# Designing a minibinder for a Chryseobacterium TlpA protein

The target, a TlpA disulfide reductase family protein from an unclassified Chryseobacterium: MKLSEIIKKNKYTMLDFWASWCMPCRAEFPNQRKAYEQYHQKGFEIYAVSLDDTMKSWLKALEKENTPWYNLVDVKGMKGNSTNSYGVNSIPATFLITQNGTIIASGDELRGNGLRKILKNLFK

The starting design, a minibinder of 75 residues: QEVSEEEIEEFVKILEELVENGWIIFIKKNGEDAELQVKPNPDSNNLPELEEKFKKSYRKFDPETFKKIIKKLAQ

The two are predicted to dock like this:
């Protein structure tokens, strides 16, 4: 399912660029999982784009992390369409996007407890 | 519904070939359920026979069997 379709279906969507070799990316997954469990039914979705260059590396990491949201791999990595469209030159890279496509938070704002704090204000 | 090792290996090969030809693999887990989709990029090769093989193999797997396949591939 394309990102634009997921954005339209949800009130808020987090776009997450990661890879199996990106430990800081994976270190945020517990925080992202907590937010997902609390807000997914209220209209929050996560769309994770892996920049792994093999399906095996992606699947191995995905199985270990057991993330419940949308996951895709684009083996073109940093040269892929998604990274170019969002100007991503390094990971971690995260964007919180409204239903109309507006980015309202990104990067460090979404790390640690930041994502849940923002979502708490949005879903109050 | 038992799935043979040969069926698992064929499914893995289909996924690998789709990715090698520029197709995007999507996985969504929703609680106990797992959903898999494949979609071409705009510049990917058109692979109607391979896409049909994917659909046929995928329909044989229930969500729990699919989770087992992913775990084996991750080992």
């Amino acid at each position: 399912m394309k990102l634009s379709e997921i954005i339209k279906k949800n009130k808020y969507t987090m776009l997450d660029f990661w890879a199996s070799w990106c430990m800081p990316c994976r270190a945020e997954f517990p925080n992202q999982r907590k937010a997902y469990e609390q807000y997914h039914q209220k209209g929050f979705e996560i769309y994770a784009v892996s920049l792994d260059d093999t399906m095996k590396s992606w699947l191995k990491a995905l199985e270990k992390e057991n993330t419940p949201w949308y996951n895709l791999v684009d083996v073109k990595g940093m040269k892929g369409n998604s990274t170019n469209s969002y100007g991503v030159n390094s990971i971690p890279a995260t964007f919180l996007i409204t239903q109309n496509g507006t980015i309202i938070a990104s990067g460090d704002e979404l790390r640690g407890n930041g994502l849940r704090k923002i979502l708490k204000n949005l879903f109050k | 519904q038992e799935v043979s090792e040969e069926e698992i290996e064929e499914f893995v090969k289909i996924l690998e070939e789709l990715v090698e030809n520029g197709w995007i693999i999507f996985i969504k887990k929703n609680g106990e359920d797992a959903e898999l989709q494949v979609k071409p990029n705009p510049d990917s090769n058109n692979l109607p026979e391979l896409e049909e093989k994917f659909k046929k193999s995928y329909r044989k797997f229930d969500p729990e069997t699919f989770k087992k396949i992913i775990k084996k591939l991750a080992q």

Every structure and every verdict on binding here is computed, not measured.

At the outset, the binder's first strand makes backbone hydrogen bonds with target strand residues N71 and V73. Around this pairing the target offers hydrophobic surface: Y47 and L72 on its strands, and M55, W58 and L59 on a helix that also carries K60 and E63. The binder's first and third helices lean against that helix, while its second strand reaches target M1. Each variant is built on the running best and compared with it.

## The third helix and the strands

Q: What does A to V at position 74, in the third helix, do?

A: The prediction is about level, so the starting design stays. Alanine rests against target K60, and valine also reaches L59, but the added contact brings no clear advantage.

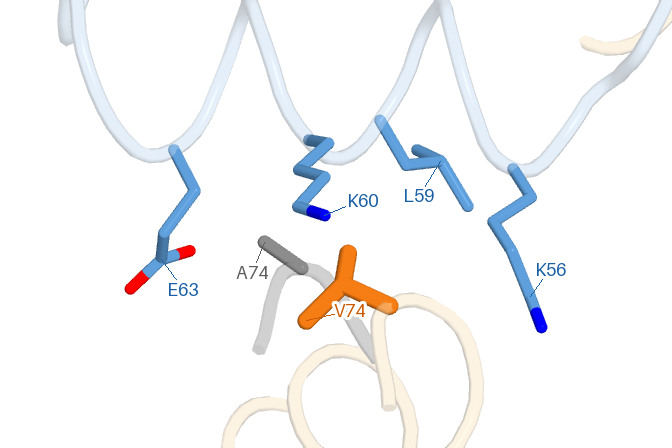
A to V at position 74, with the old side chain in gray, the new one in orange, and target K56, L59, K60 and E63 in blue. The close-ups each come from a single predicted structure, whose polar contacts are dashed; the text goes by what most predictions agree on, which may be fewer bonds.

Q: How about F to G at position 26, in the first strand, with D to L at position 43, in a loop?

A: This variant comes out behind in the prediction. It gives up an aromatic ring lying on target Y47 and L72, plus a salt bridge to target K76. Either loss could matter, and the binder's placement is too uncertain to show new contacts.

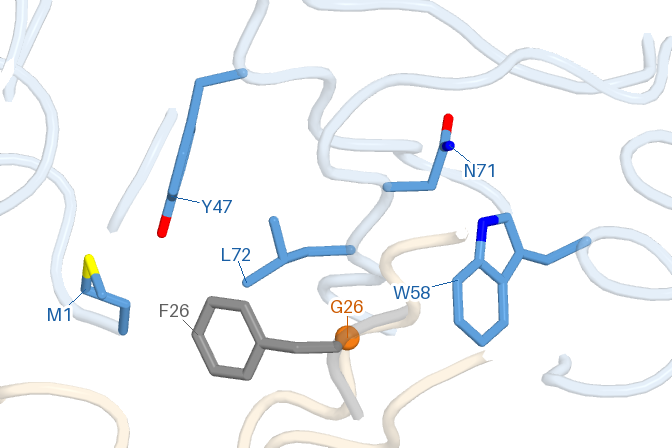
F to G at position 26, beside target M1, Y47, W58, N71 and L72.

Q: What follows from Q to L at position 37, in the second strand, with K to Y at position 67, in the third helix?

A: The calculation disfavors the pair and finds no reliable bound arrangement. Leucine cannot reproduce the hydrogen bond from binder Q37 to the backbone of target M1. Binder K67 has no regular partner, though its mutation may contribute too.

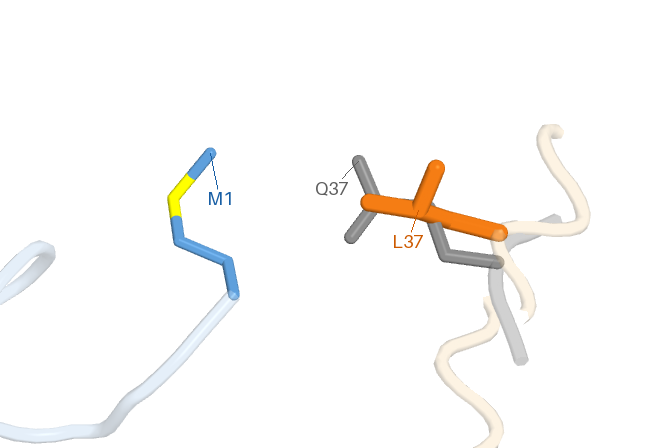
Q to L at position 37, next to target M1.

Q: And L to A at position 73, in the third helix?

A: The modelled interface improves, making this the running best. Leucine presses on target L59, whereas alanine only grazes M55, K56 and L59. Neighbouring binder A74 now meets target L59, suggesting that a smaller side chain lets the helix settle differently.

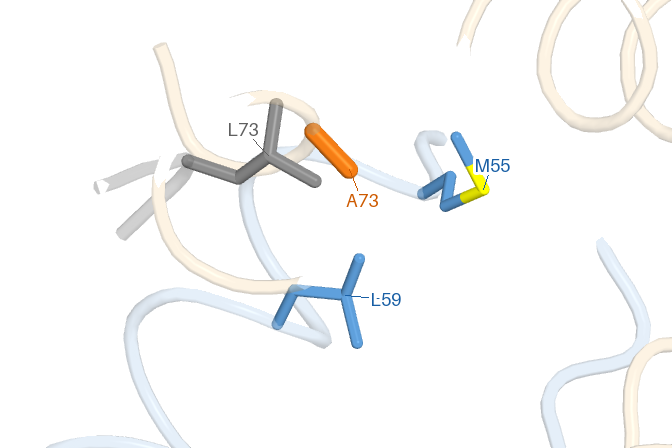
L to A at position 73, with target M55 and L59.

Q: What happens with I to G at position 70, one turn earlier?

A: The result is a far poorer predicted binder that cannot be placed with confidence. Binder I70 lies against target L59. Glycine removes that hydrophobic side chain and tends to destabilize helices, both plausible causes.

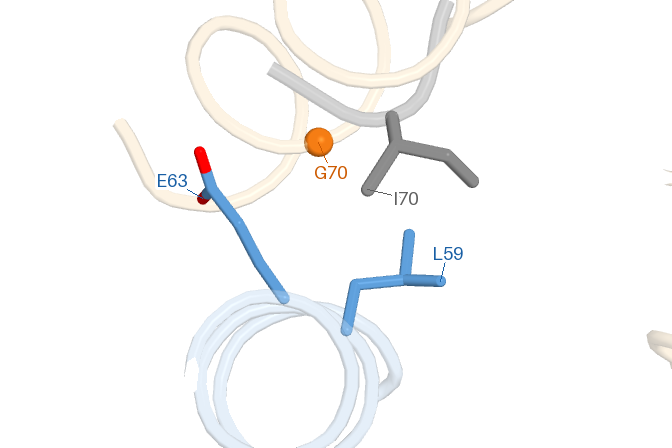
I to G at position 70, near target L59 and E63.

## The first helix and the interface rim

Q: How does E to W at position 16, in the first helix, fare alongside Q to E at position 75, the binder's last residue?

A: Together they are predicted to be harmful. In the running best, binder E16 leans on target M55 and binder Q75 makes a backbone hydrogen bond to target K56. Extra bulk or altered charge might be responsible, but there is no dependable model of the complex to tell.

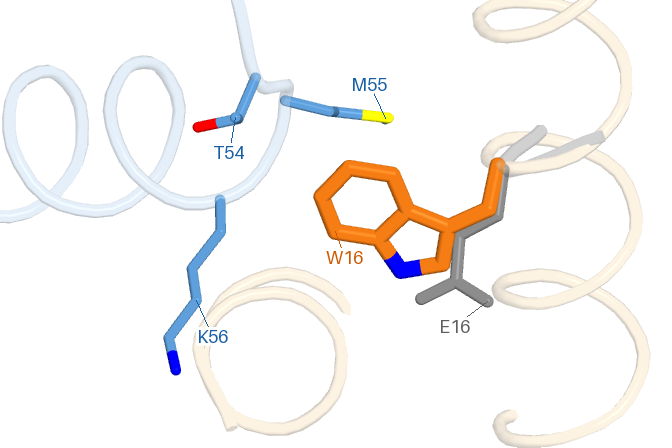
E to W at position 16, beside target T54, M55 and K56.

Q: What about L to N at position 15, in the first helix, with I to F at position 25, in the first strand?

A: The modelled interface deteriorates sharply, leaving the binder's position unresolved. Binder L15 normally covers target M55, and binder I25 meets target W58. Polar asparagine is a poor chemical match for methionine, although this variant alone cannot separate the mutations.

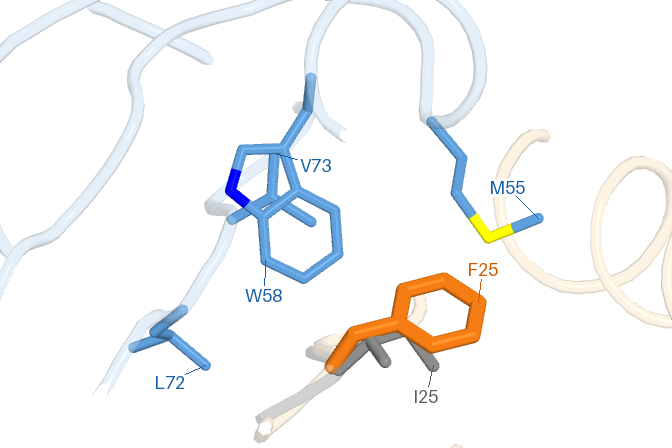
I to F at position 25, among target M55, W58, L72 and V73.

Q: What comes of K to A at position 29, in the first strand, with E to R at position 35, in the second?

A: The pair is predicted to be harmless but no gain, and is not kept. Position 29 loses its faint contact with target N66 and P68, while position 35 begins to brush target M1. Binder I25 and N30 pick up target M55 and P68 respectively, to little net effect.

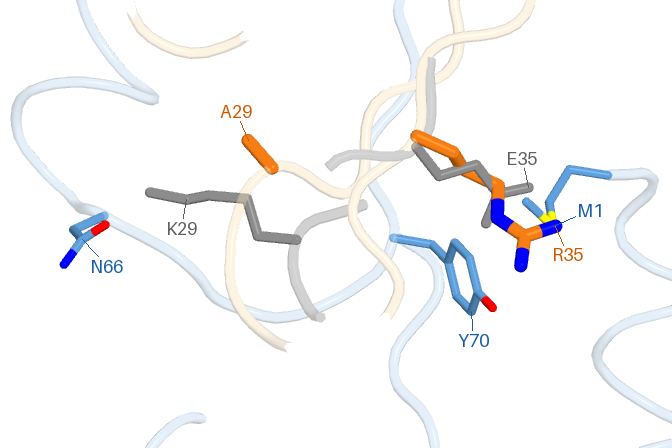
K to A at position 29 and E to R at position 35, with target M1, N66 and Y70.

Q: And K to Y at position 29?

A: Tyrosine comes out ahead in the prediction and joins the running best. Lysine skims target N66 and P68, and tyrosine skims T67 and P68. Such light contacts do not explain the gain.

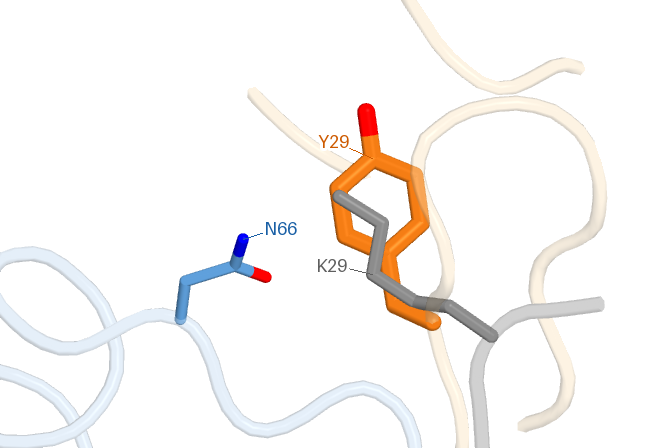
K to Y at position 29, next to target N66.

## The paired strand and its surroundings

Q: What does I to F at position 25 do by itself?

A: The calculation has no real preference, so isoleucine stays. Phenylalanine keeps the backbone bond to target V73 and the contact with W58, adding M55 and L59. This tolerance points to asparagine at position 15 as the likelier cause of the earlier steep drop.

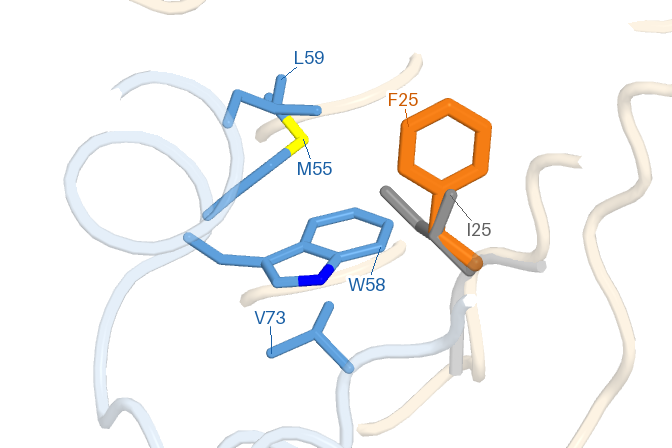
I to F at position 25, with target M55, W58, L59 and V73.

Q: What if L to V at position 18, in the first helix, accompanies I to L at position 25, F to G at position 26 and I to V at position 27?

A: This is a poorer predicted binder. Position 18 stays clear of the target. Binder L25 and V27 preserve the strand pairing and contact with target W58, and L25 adds target M55. Glycine trades the ring's hold on target Y47 and L72 for glancing contacts with W58, N71 and L72, a possible but unisolated cost.

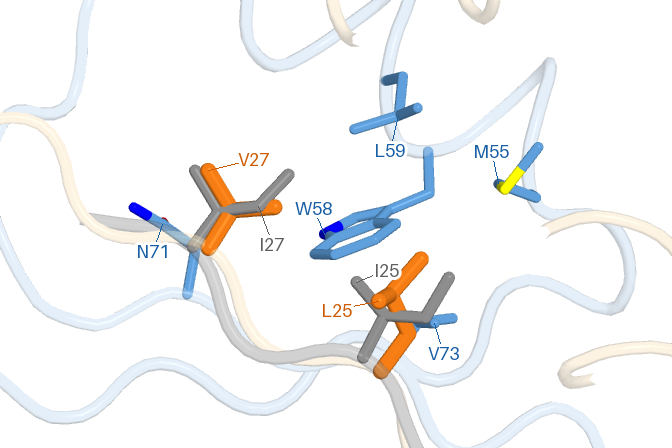
I to L at position 25 and I to V at position 27, with target M55, W58, L59, N71 and V73.

Q: How does V to I at position 19, in the first helix, compare?

A: The prediction hardly moves, and valine is retained. Both side chains sit against target M55 and V75, so the extra carbon finds no new partner.

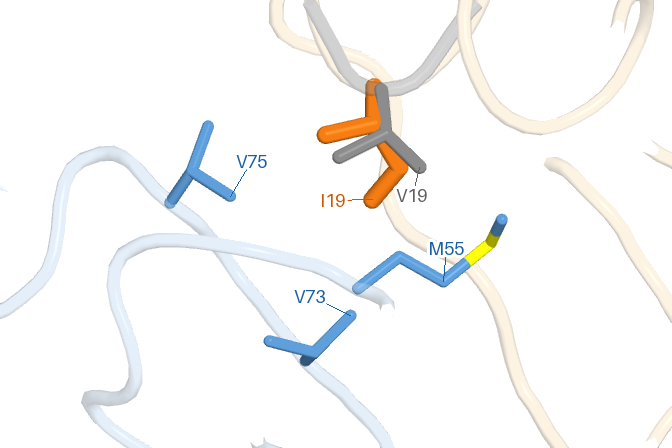
V to I at position 19, near target M55, V73 and V75.

Q: What about I to L at position 24 with I to V at position 27, both in the first strand?

A: The modelled interface deteriorates. Position 24 shifts from target L72 to D74, a charged and presumably less suitable neighbour for leucine. Binder V27 still meets target W58 and bonds to the backbone of N71.

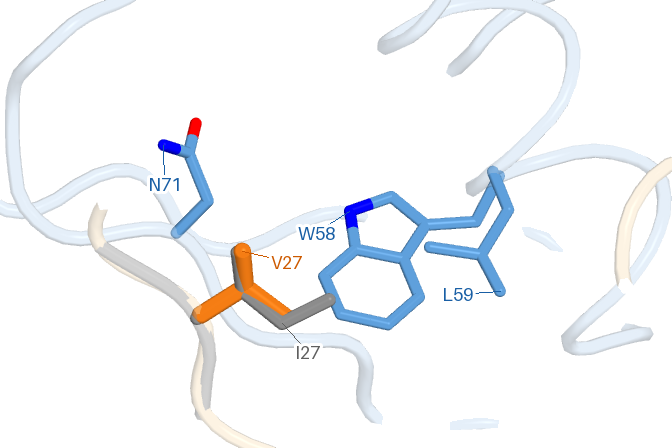
I to V at position 27, beside target W58, L59 and N71.

Q: And V to I at position 12, in the first helix, with I to L at position 25?

A: The calculation favors this pair, and both enter the running best. Position 12 only brushes target M55 either way, while binder L25 adds M55 to its contacts with target W58 and V73. Elsewhere, binder N30 gains target P68, but binder I70 and A74 lose target L59 and K60 respectively. Fuller coverage of M55 may help, though neither mutation is tested alone.

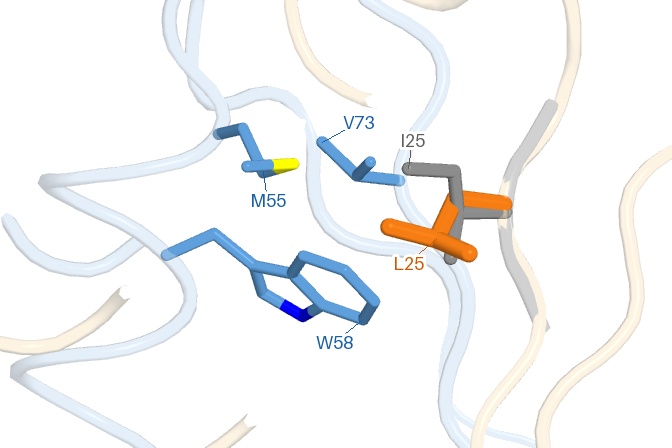
I to L at position 25, with target M55, W58 and V73.

Q: What does I to V at position 27 do alone?

A: It is predicted to be neutral and is not adopted here. Either residue contacts target W58 and L62 and pairs with N71. That casts suspicion on leucine at position 24 in the earlier pair, although the background has since changed.

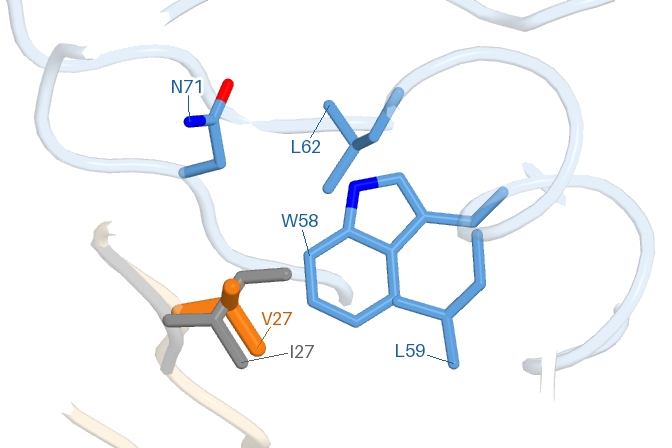
I to V at position 27, among target W58, L59, L62 and N71.

Q: What results from L to M at position 15, W to M at position 23 in a loop, F to V at position 26 and A to I at position 73?

A: The variant falls far behind in the prediction. Binder M15 reaches target L59 as well as M55, and position 23 loses its slight contact with target V73. Position 26 keeps target L72 but swaps M1 and Y47 for Y70, while binder I73 now presses on target L59 and K60.

Despite gains such as a salt bridge from binder E9 to target K56, binder L25 loses its backbone bond to target V73, and binder A74 leaves target L59. The combination may be pulling the paired strands out of alignment.

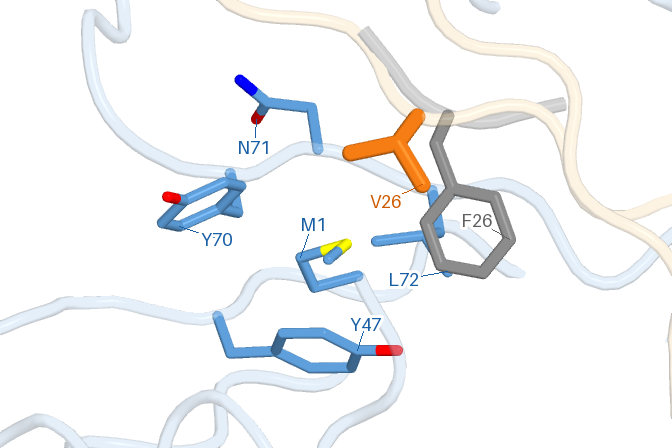
F to V at position 26, with target M1, Y47, Y70, N71 and L72.

## The strands and the surface around target E63

Q: How does I to V at position 27 fare with E to D at position 32, in a loop?

A: This is a better predicted binder and becomes the running best. Binder V27 keeps its contacts and adds a backbone hydrogen bond to target N71. Binder Y29 now meets target L62 and hydrogen bonds to E63. Binder K28 exchanges a salt bridge with target E45 for a hydrogen bond to the backbone of P68, which binder N30 leaves.

Since valine alone is neutral, aspartate seems to matter, alone or in combination. Position 32 has no lasting target contact in either form, so its effect is presumably indirect.

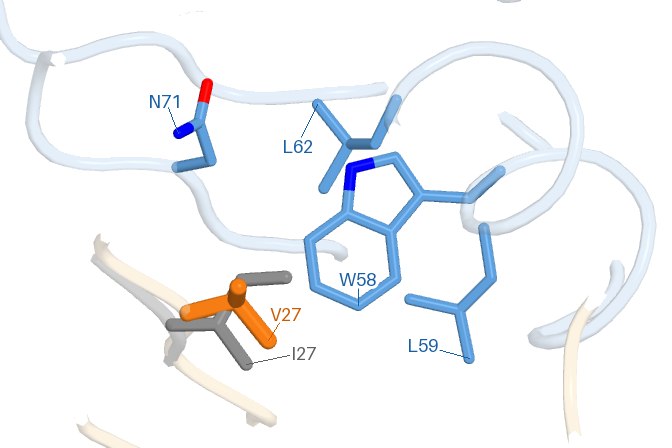
I to V at position 27, near target W58, L59, L62 and N71.

Q: What about I to L at position 24, F to G at position 26, K to I at position 39 in the second strand, and K to R at position 67?

A: The modelled interface improves, and all four mutations are kept. Binder L24 retains target L72 and adds D74. Position 39, previously unengaged, rests on target M1 and K2, and binder R67 turns a fleeting contact with target E63 into a salt bridge.

Binder G26 gives up the ring's contacts with target M1, Y47 and L72, merely skimming W58, N71 and L72. Binder V19, K28 and A74 also lose target M55, Y36 and E63 respectively. The mutations at 24 and 26 both appear in disfavored variants, so I39 and R67 may be compensating, but none is isolated.

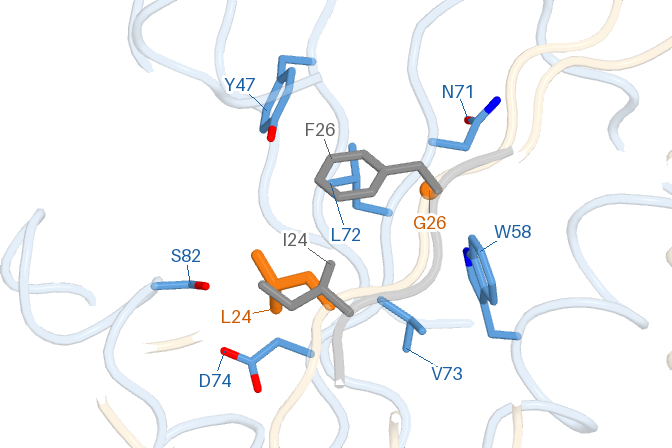
I to L at position 24 and F to G at position 26, with target residues including Y47, W58, N71, L72 and D74.

## What this surface wants

That variant is the best overall, a far better predicted binder than the start, with a confidently modelled interface.

Its sequence: QEVSEEEIEEFIKILEELVENGWLLGVKYNGDDAELQVIPNPDSNNLPELEEKFKKSYRKFDPETFRKIIKKAAQ

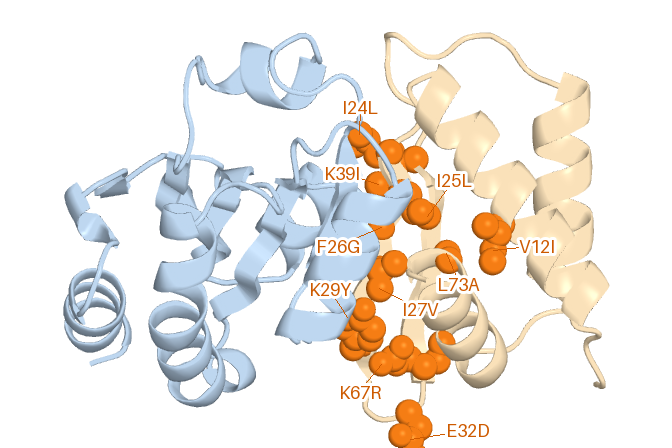
The final complex, with the target in pale blue, the binder in pale orange, and side chains that differ from the start as orange spheres.

The predictions favor a strand whose positions 25 and 27 pair with the backbone of target V73 and N71 and lay hydrophobic side chains on W58, with some freedom in size. Nonpolar residues at binder positions 15, 19 and 24 cover target M55, V75 and L72. In the third helix, the calculation prefers isoleucine to glycine at 70 and alanine to leucine at 73.

At the rim, the predictions favor tyrosine at 29 and, as part of a combination, a hydrophobic residue at 39 for target M1 and K2 and arginine at 67 for target E63. They argue against glycine at 70 and, less directly, against a polar residue at 15, bulk at 73 or anything that disrupts the strand pairing. Removing the ring at 26 is favored only in a variant that gains contacts at positions 39 and 67, so it is best avoided without support elsewhere.